User: The target is a bacterial peptidase S24/S26A/S26B/S26C domain-containing protein.

Target sequence: MPQKKIIPIIPHNEGPEIADETTACSSAEPYALMVLGDSMLPEFEEGEIIIIEPEGLAHNGSYVVAWHKDEYIFRQLVQHSDRWYLKPLNDLYPTDEVPGLEVVKGVITQKKKPGKRSSMKSY

Starting binder: HLSVEEVVAVFRSLRRRLREMGLNVDPLLFRYGLFEGGMSREEFMRLFEREERERMERIARRHGLSEEQRRELERIYEDLFRRMRRLAQ

Modelled complex:
Amino acid sequence: MPQKKIIPIIPHNEGPEIADETTACSSAEPYALMVLGDSMLPEFEEGEIIIIEPEGLAHNGSYVVAWHKDEYIFRQLVQHSDRWYLKPLNDLYPTDEVPGLEVVKGVITQKKKPGKRSSMKSY
Amino acid sequence: HLSVEEVVAVFRSLRRRLREMGLNVDPLLFRYGLFEGGMSREEFMRLFEREERERMERIARRHGLSEEQRRELERIYEDLFRRMRRLAQ
């Protein structure tokens, strides 16, 4: 019961990139982040907790943490005409084309409201 | 300890001030688990300030900020650090 039900913290500069593909599976454990801002409205509200699988397989429509333009960002991965895009769910923010899936550093697999385990939603 | 609502409020203030400088910086992801992982307040603040200074530097480079704009940005981030430090007590 003292289980913090918590995914270990991964430093932003050393998280997914340190847990490279040659590391044992346990070194790339899921982690939790808090959503800030409104770029992923209406699906992800500010303050919600998202769970990221660093080695999750991304596909068209996946919600991802990506490294883009010297920053970690939270977007939907979208494929159109064999090109890949990082798309915010809020149309007030720009969609950016990316060279490929290598920018993806983790896939969102769950979200919840803070302190409300019953609010868990899987993806 | 830090509450989700207090953290959100601090970061909303940061985003507003950045927008007043013409900077639309998004997303700003916060490491939720740091508070629940047993990290000391001083260790948390040290890591938080380091990471946010790195983000501030990336913002300055990416937007080609002048020296005056960089000083304003630094002042905004020092306010962020003061607020987070107070909340972390």

Advisor: All structures and effects described here come from prediction, with no binding measured.

User: What do the binder mutations L28M, L29F and F30Y in strand 1, plus R62Q in helix 3, do?

Advisor: Predicted affinity is about the same, so the starting design remains the template. F29 reaches beyond target L33 to V35, V65, I73 and F74. Y30 keeps the backbone hydrogen bond to target M34 but loses packing there, and Q62 removes a positive charge near target K69. Gains and losses may cancel.

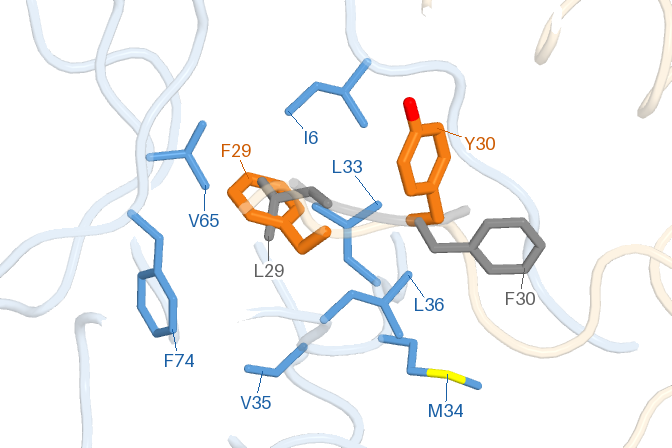
L29F and F30Y near target L33, M34 and F74, with old side chains gray, new ones orange and target residues blue. Each close-up shows one of several predicted models, with close polar atoms joined by dashes; the text follows the consensus of the predictions, so the two can differ.

User: And V4T in helix 1, N24Y in a loop, G37A in helix 2 and R62M?

Advisor: Predicted affinity holds steady, and the template stays. T4 loses target G47 but keeps M34 and P114, Y24 settles against target Y93, and A37 makes no lasting contact. M62 gives up a hydrogen bond to target K69, suggesting that bond is dispensable.

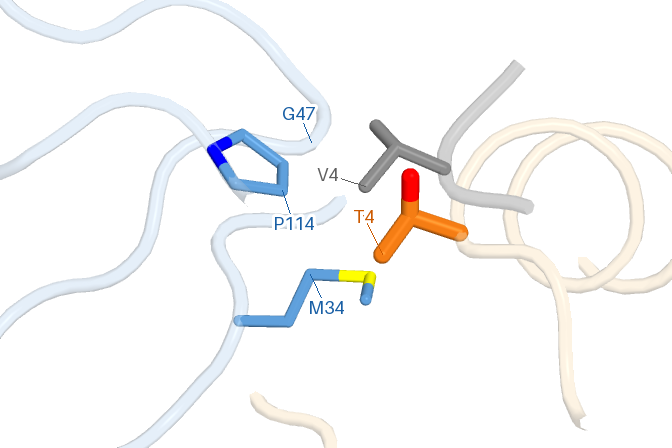
V4T beside target M34, G47 and P114.

User: What about S40R, in the loop before helix 3?

Advisor: Predicted affinity rises, making this the new template. Neither serine nor arginine touches the target steadily. The pose shifts, but the contacts don't explain the gain.

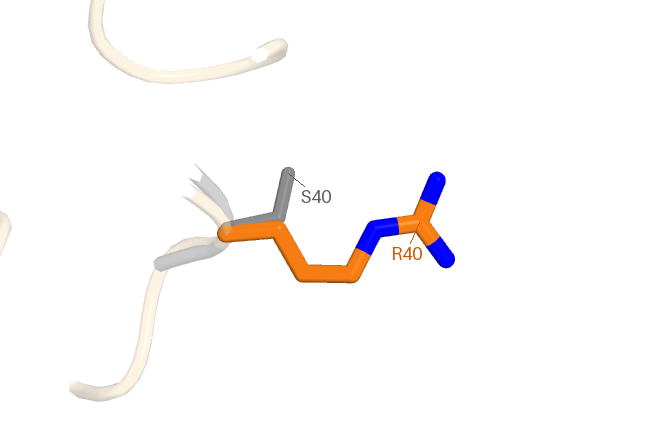
S40R, with the old binder laid onto the new pose and no target residue close enough to draw.

User: Next come G37F, the adjacent loop's G38F, and E43L and R58Y in helix 3.

Advisor: Predicted affinity falls sharply, and the complex can't be placed reliably. Only R58 had lasting contacts, including packing on target W67 and a salt bridge to E71. Losing those could hurt, as could replacing flexible glycines with bulky rings.

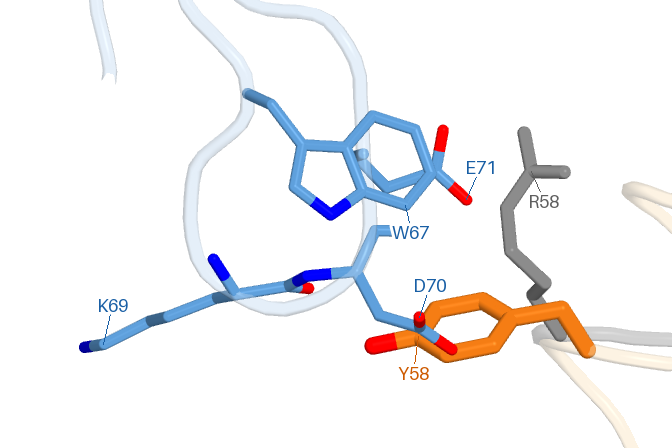
R58Y laid onto the earlier design's pose, near target W67, D70 and E71.

User: How does V4I with R55L, in helix 3, fare?

Advisor: Predicted affinity is much lower. I4 keeps valine's partners, but uncharged L55 cannot keep the salt bridge to target E71, and binder R58 lets go of target W67 and D70. That points toward R55L, though it isn't tested alone.

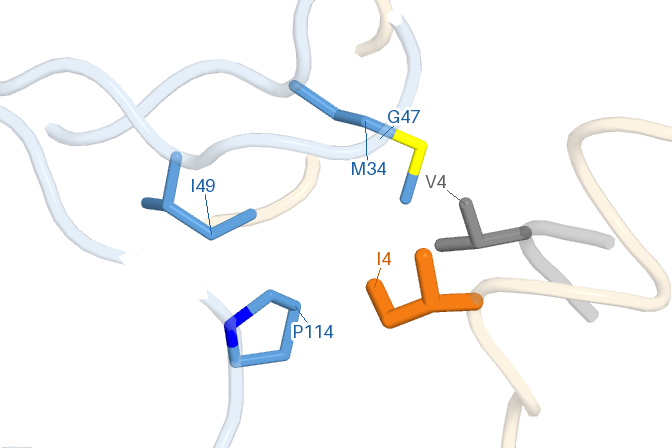
V4I among target M34, G47, I49 and P114.

User: What happens with P27G and L28N, where a loop enters strand 1?

Advisor: Predicted affinity is higher, and both mutations join the template. L28 only grazed the target, whereas N28 pairs backbones with target L36 and hydrogen-bonds to S39 and the F74 backbone. G27 hardly makes contact, but its flexibility may let the strand settle.

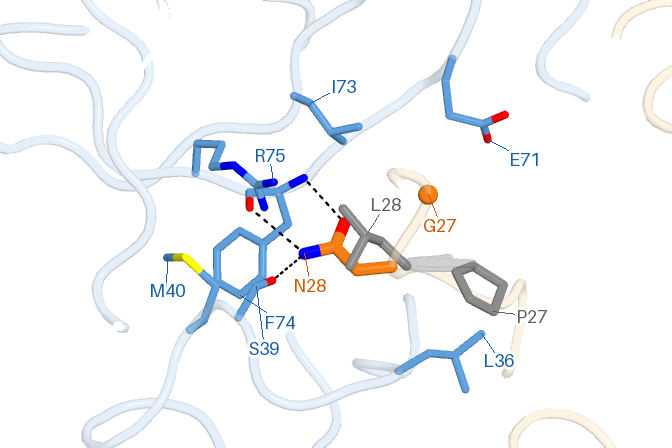
P27G and L28N near target L36, S39 and F74.

User: Now L29Y, R31N just past the strand, Y32F in helix 2, and R58K?

Advisor: There is a large fall in predicted affinity. L29 nestled against target L33, V65, I73 and F74; Y29 keeps only L33 and adds Y72, perhaps because its hydroxyl suits that greasy patch poorly. N31 packs on target L33, F32 retains tyrosine's partners, and K58 bridges to target D70. Blame can't be assigned to one mutation.

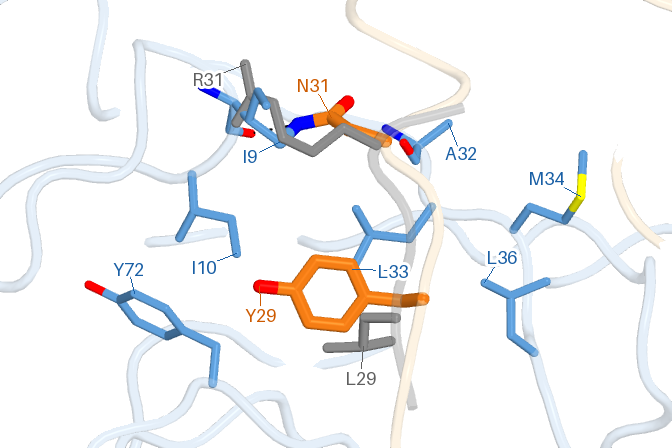
L29Y and R31N near target A32, L33 and Y72.

User: How about L29M with R55Y?

Advisor: Predicted affinity falls. M29 retains leucine's partners and adds target Y72. Y55 trades the salt bridge to target E71 for a hydrogen bond and packing, while binder D26 moves near that same negative charge. Poorer charge pairing is a plausible cause.

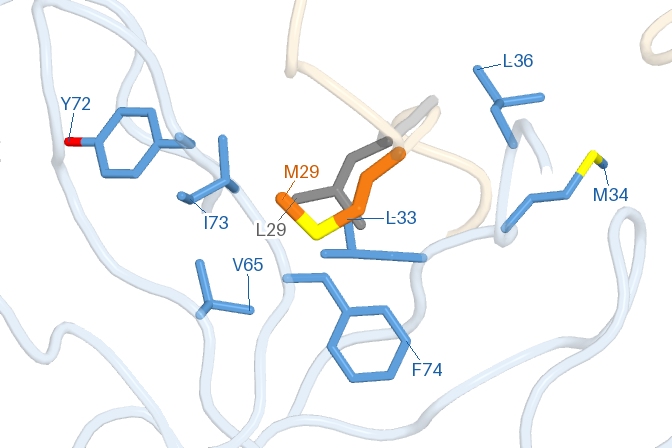
L29M among target L33, V65, Y72 and F74.

User: And G27N, L29G, R62Y and, in helix 2, E36Y?

Advisor: These leave predicted affinity far lower. N27 rests on target L36, but G29 has no side chain to fill the hydrophobic patch, a likely cost. Y62 loses the hydrogen bond to target K69, and Y36 finds no steady partner.

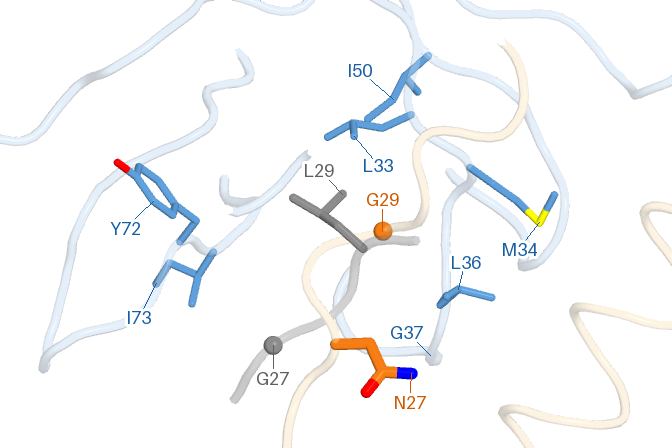
G27N and L29G near target L33, M34 and L36.

User: What does Y32V do alone?

Advisor: It lowers predicted affinity. Valine still touches target M34 and I49 and adds A32 and L33, so extra neighbors apparently don't replace a broad aromatic ring.

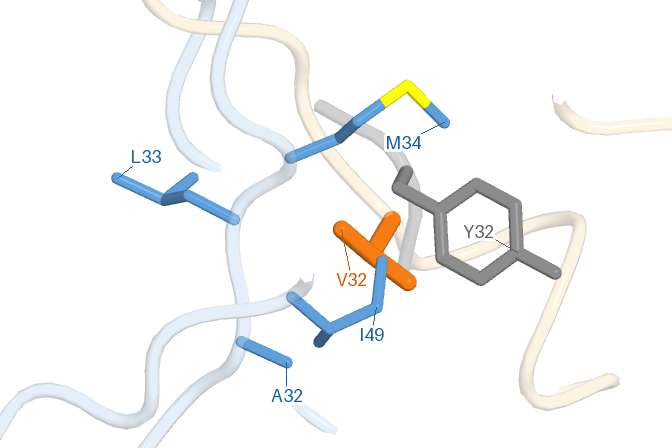
Y32V beside target A32, L33, M34 and I49.

User: And R31L?

Advisor: Predicted affinity is lower. R31 only brushed target A32 and L33, and leucine brushes L33, so the contacts explain little. This position may prefer a polar side chain.

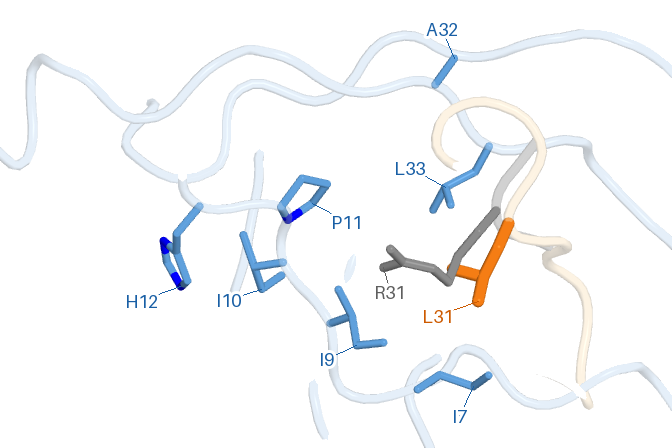
R31L near target A32 and L33.

User: What about L29A?

Advisor: Predicted affinity falls. Alanine keeps target L33 but cannot reach V65, I73 or F74. Contacts gained elsewhere in the shifted pose don't seem to make up for the missing hydrophobic bulk.

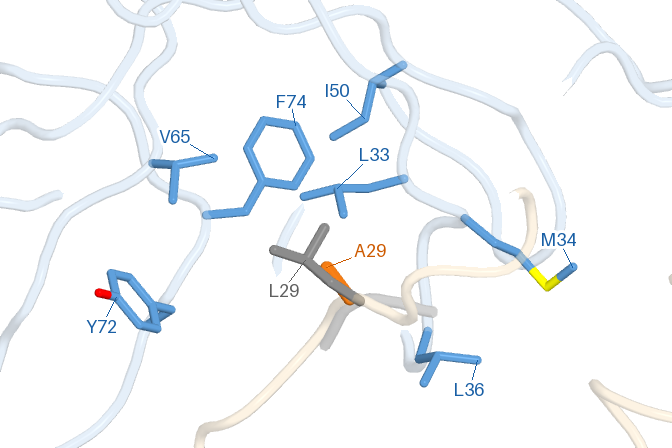
L29A near target L33, V65 and F74.

User: How do G33A and E36H, both in helix 2, fare?

Advisor: The pair has lower predicted affinity. A33 loses glycine's faint contact with target I9 and A32, while H36 just grazes target K4. Binder N28 comes away from target S39 and F74, but whether that matters is unclear.

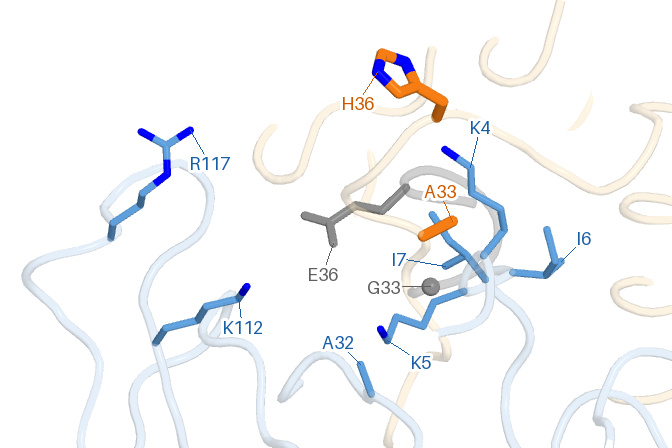
G33A and E36H near target K4, I6 and A32.

User: What follows from V4P, F30I, G37A and, in helix 3, L47E?

Advisor: Predicted affinity rises greatly, and all four enter the template. P4 keeps only target P114. I30 stops packing on target M34 but retains their backbone bond and its contact with L36. A37 and E47 have no steady target partners.

In the shifted pose, binder V7 and V8 pack on target L36 and binder R15 bonds to its backbone, although N28 loses target S39 and F74. Smaller side chains at 4 and 30 may let helix 1 close in, but no mutation can be credited alone.

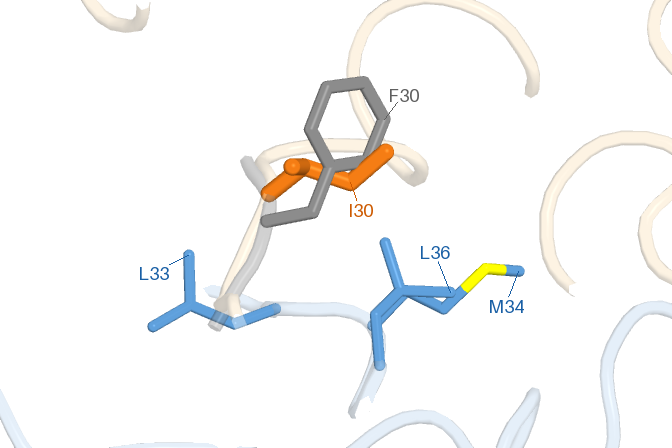
F30I beside target L33, M34 and L36.

User: What about Y32M?

Advisor: Predicted affinity is far lower. Methionine keeps target I49 and gains packing and a backbone bond with A32, but loses M34. Binder V8 also leaves target L36. Again the ring appears hard to replace.

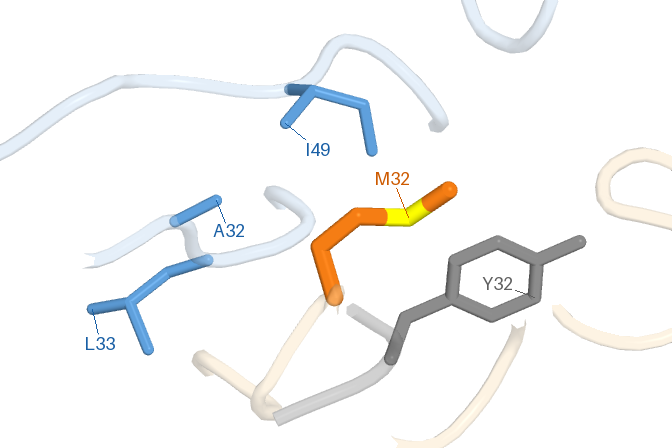
Y32M near target A32, L33 and I49, with the old binder laid onto the new pose.

User: And G27V?

Advisor: Predicted affinity falls steeply. Both residues merely skim target L36, yet binder V7, V8 and R15 lose their hold on it. Branched valine probably crowds the loop or restricts its backbone, displacing helix 1.

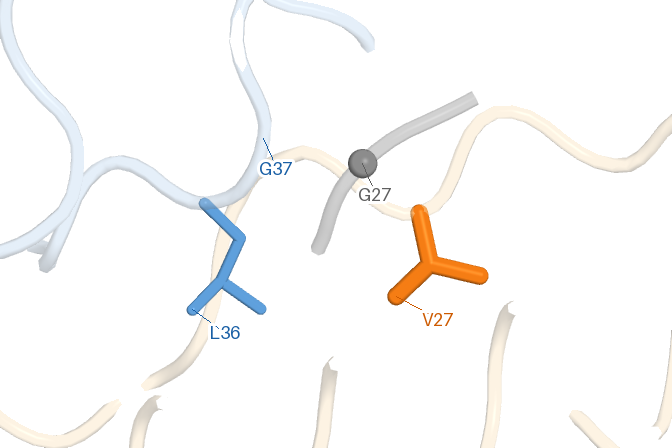
G27V beside target L36 and G37.

User: What do L29V and R58M do?

Advisor: Together they give much lower predicted affinity. Shorter V29 keeps target L33 and F74 but loses V35. Neutral M58 loses target W67, the hydrogen bond to D70 and the salt bridge to E71. Helix 1 also leaves target L36. Either mutation could be responsible.

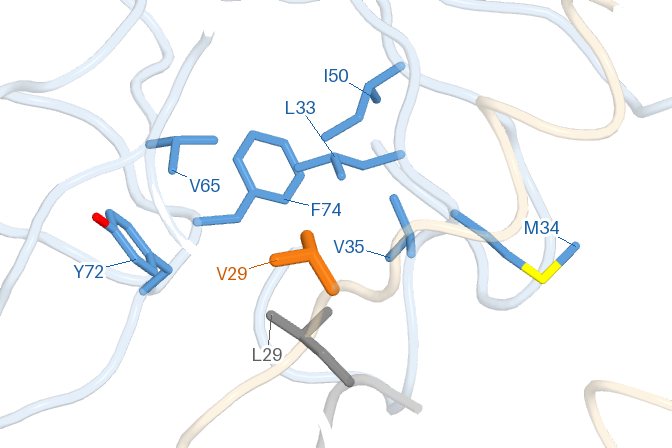
L29V near target L33, V35 and F74.

User: Which design is best overall?

Advisor: The template from the V4P step, with predicted affinity far higher than the start's. It carries V4P, P27G, L28N, F30I, G37A, S40R and L47E.

Final sequence: HLSPEEVVAVFRSLRRRLREMGLNVDGNLIRYGLFEAGMRREEFMREFEREERERMERIARRHGLSEEQRRELERIYEDLFRRMRRLAQ

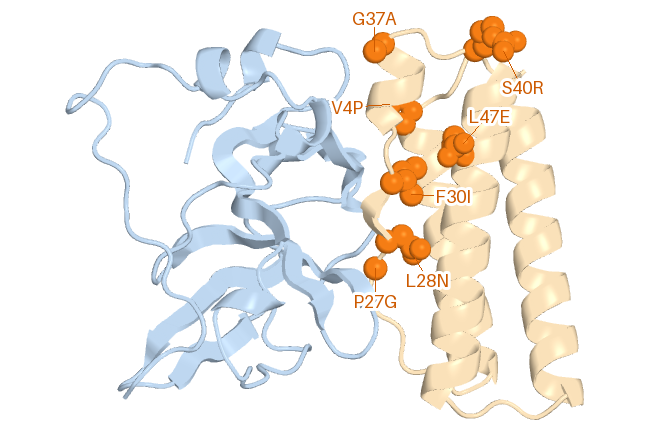
The final complex, with the target pale blue, the binder pale orange and side chains that differ from the start as orange spheres.

User: What does this target want from a binder?

Advisor: The predictions favor a short strand whose backbone pairs with target L36 and M34, through binder N28 and I30. Position 29 needs a sizeable hydrophobic side chain against target L33, V35 and F74. Leucine serves, phenylalanine is tolerated alongside other mutations, and alanine falls short. Position 32 favors tyrosine over valine or methionine against target M34 and I49.

In helix 1, nonpolar V7, V8 and F11 cover target L36, while R12 and R15 pair with target E46. Binder D26 pairs with target R75. In helix 3, R55 and R58 meet the acidic target D70 and E71; every variant replacing either has lower predicted affinity, though always with other mutations present. R40 helps without steady contact, and position 62 seems more forgiving.

The predictions argue against valine in place of G27, leucine at 31, shrinking L29, removing the ring at 32, and changes that pull helix 1 off target L36.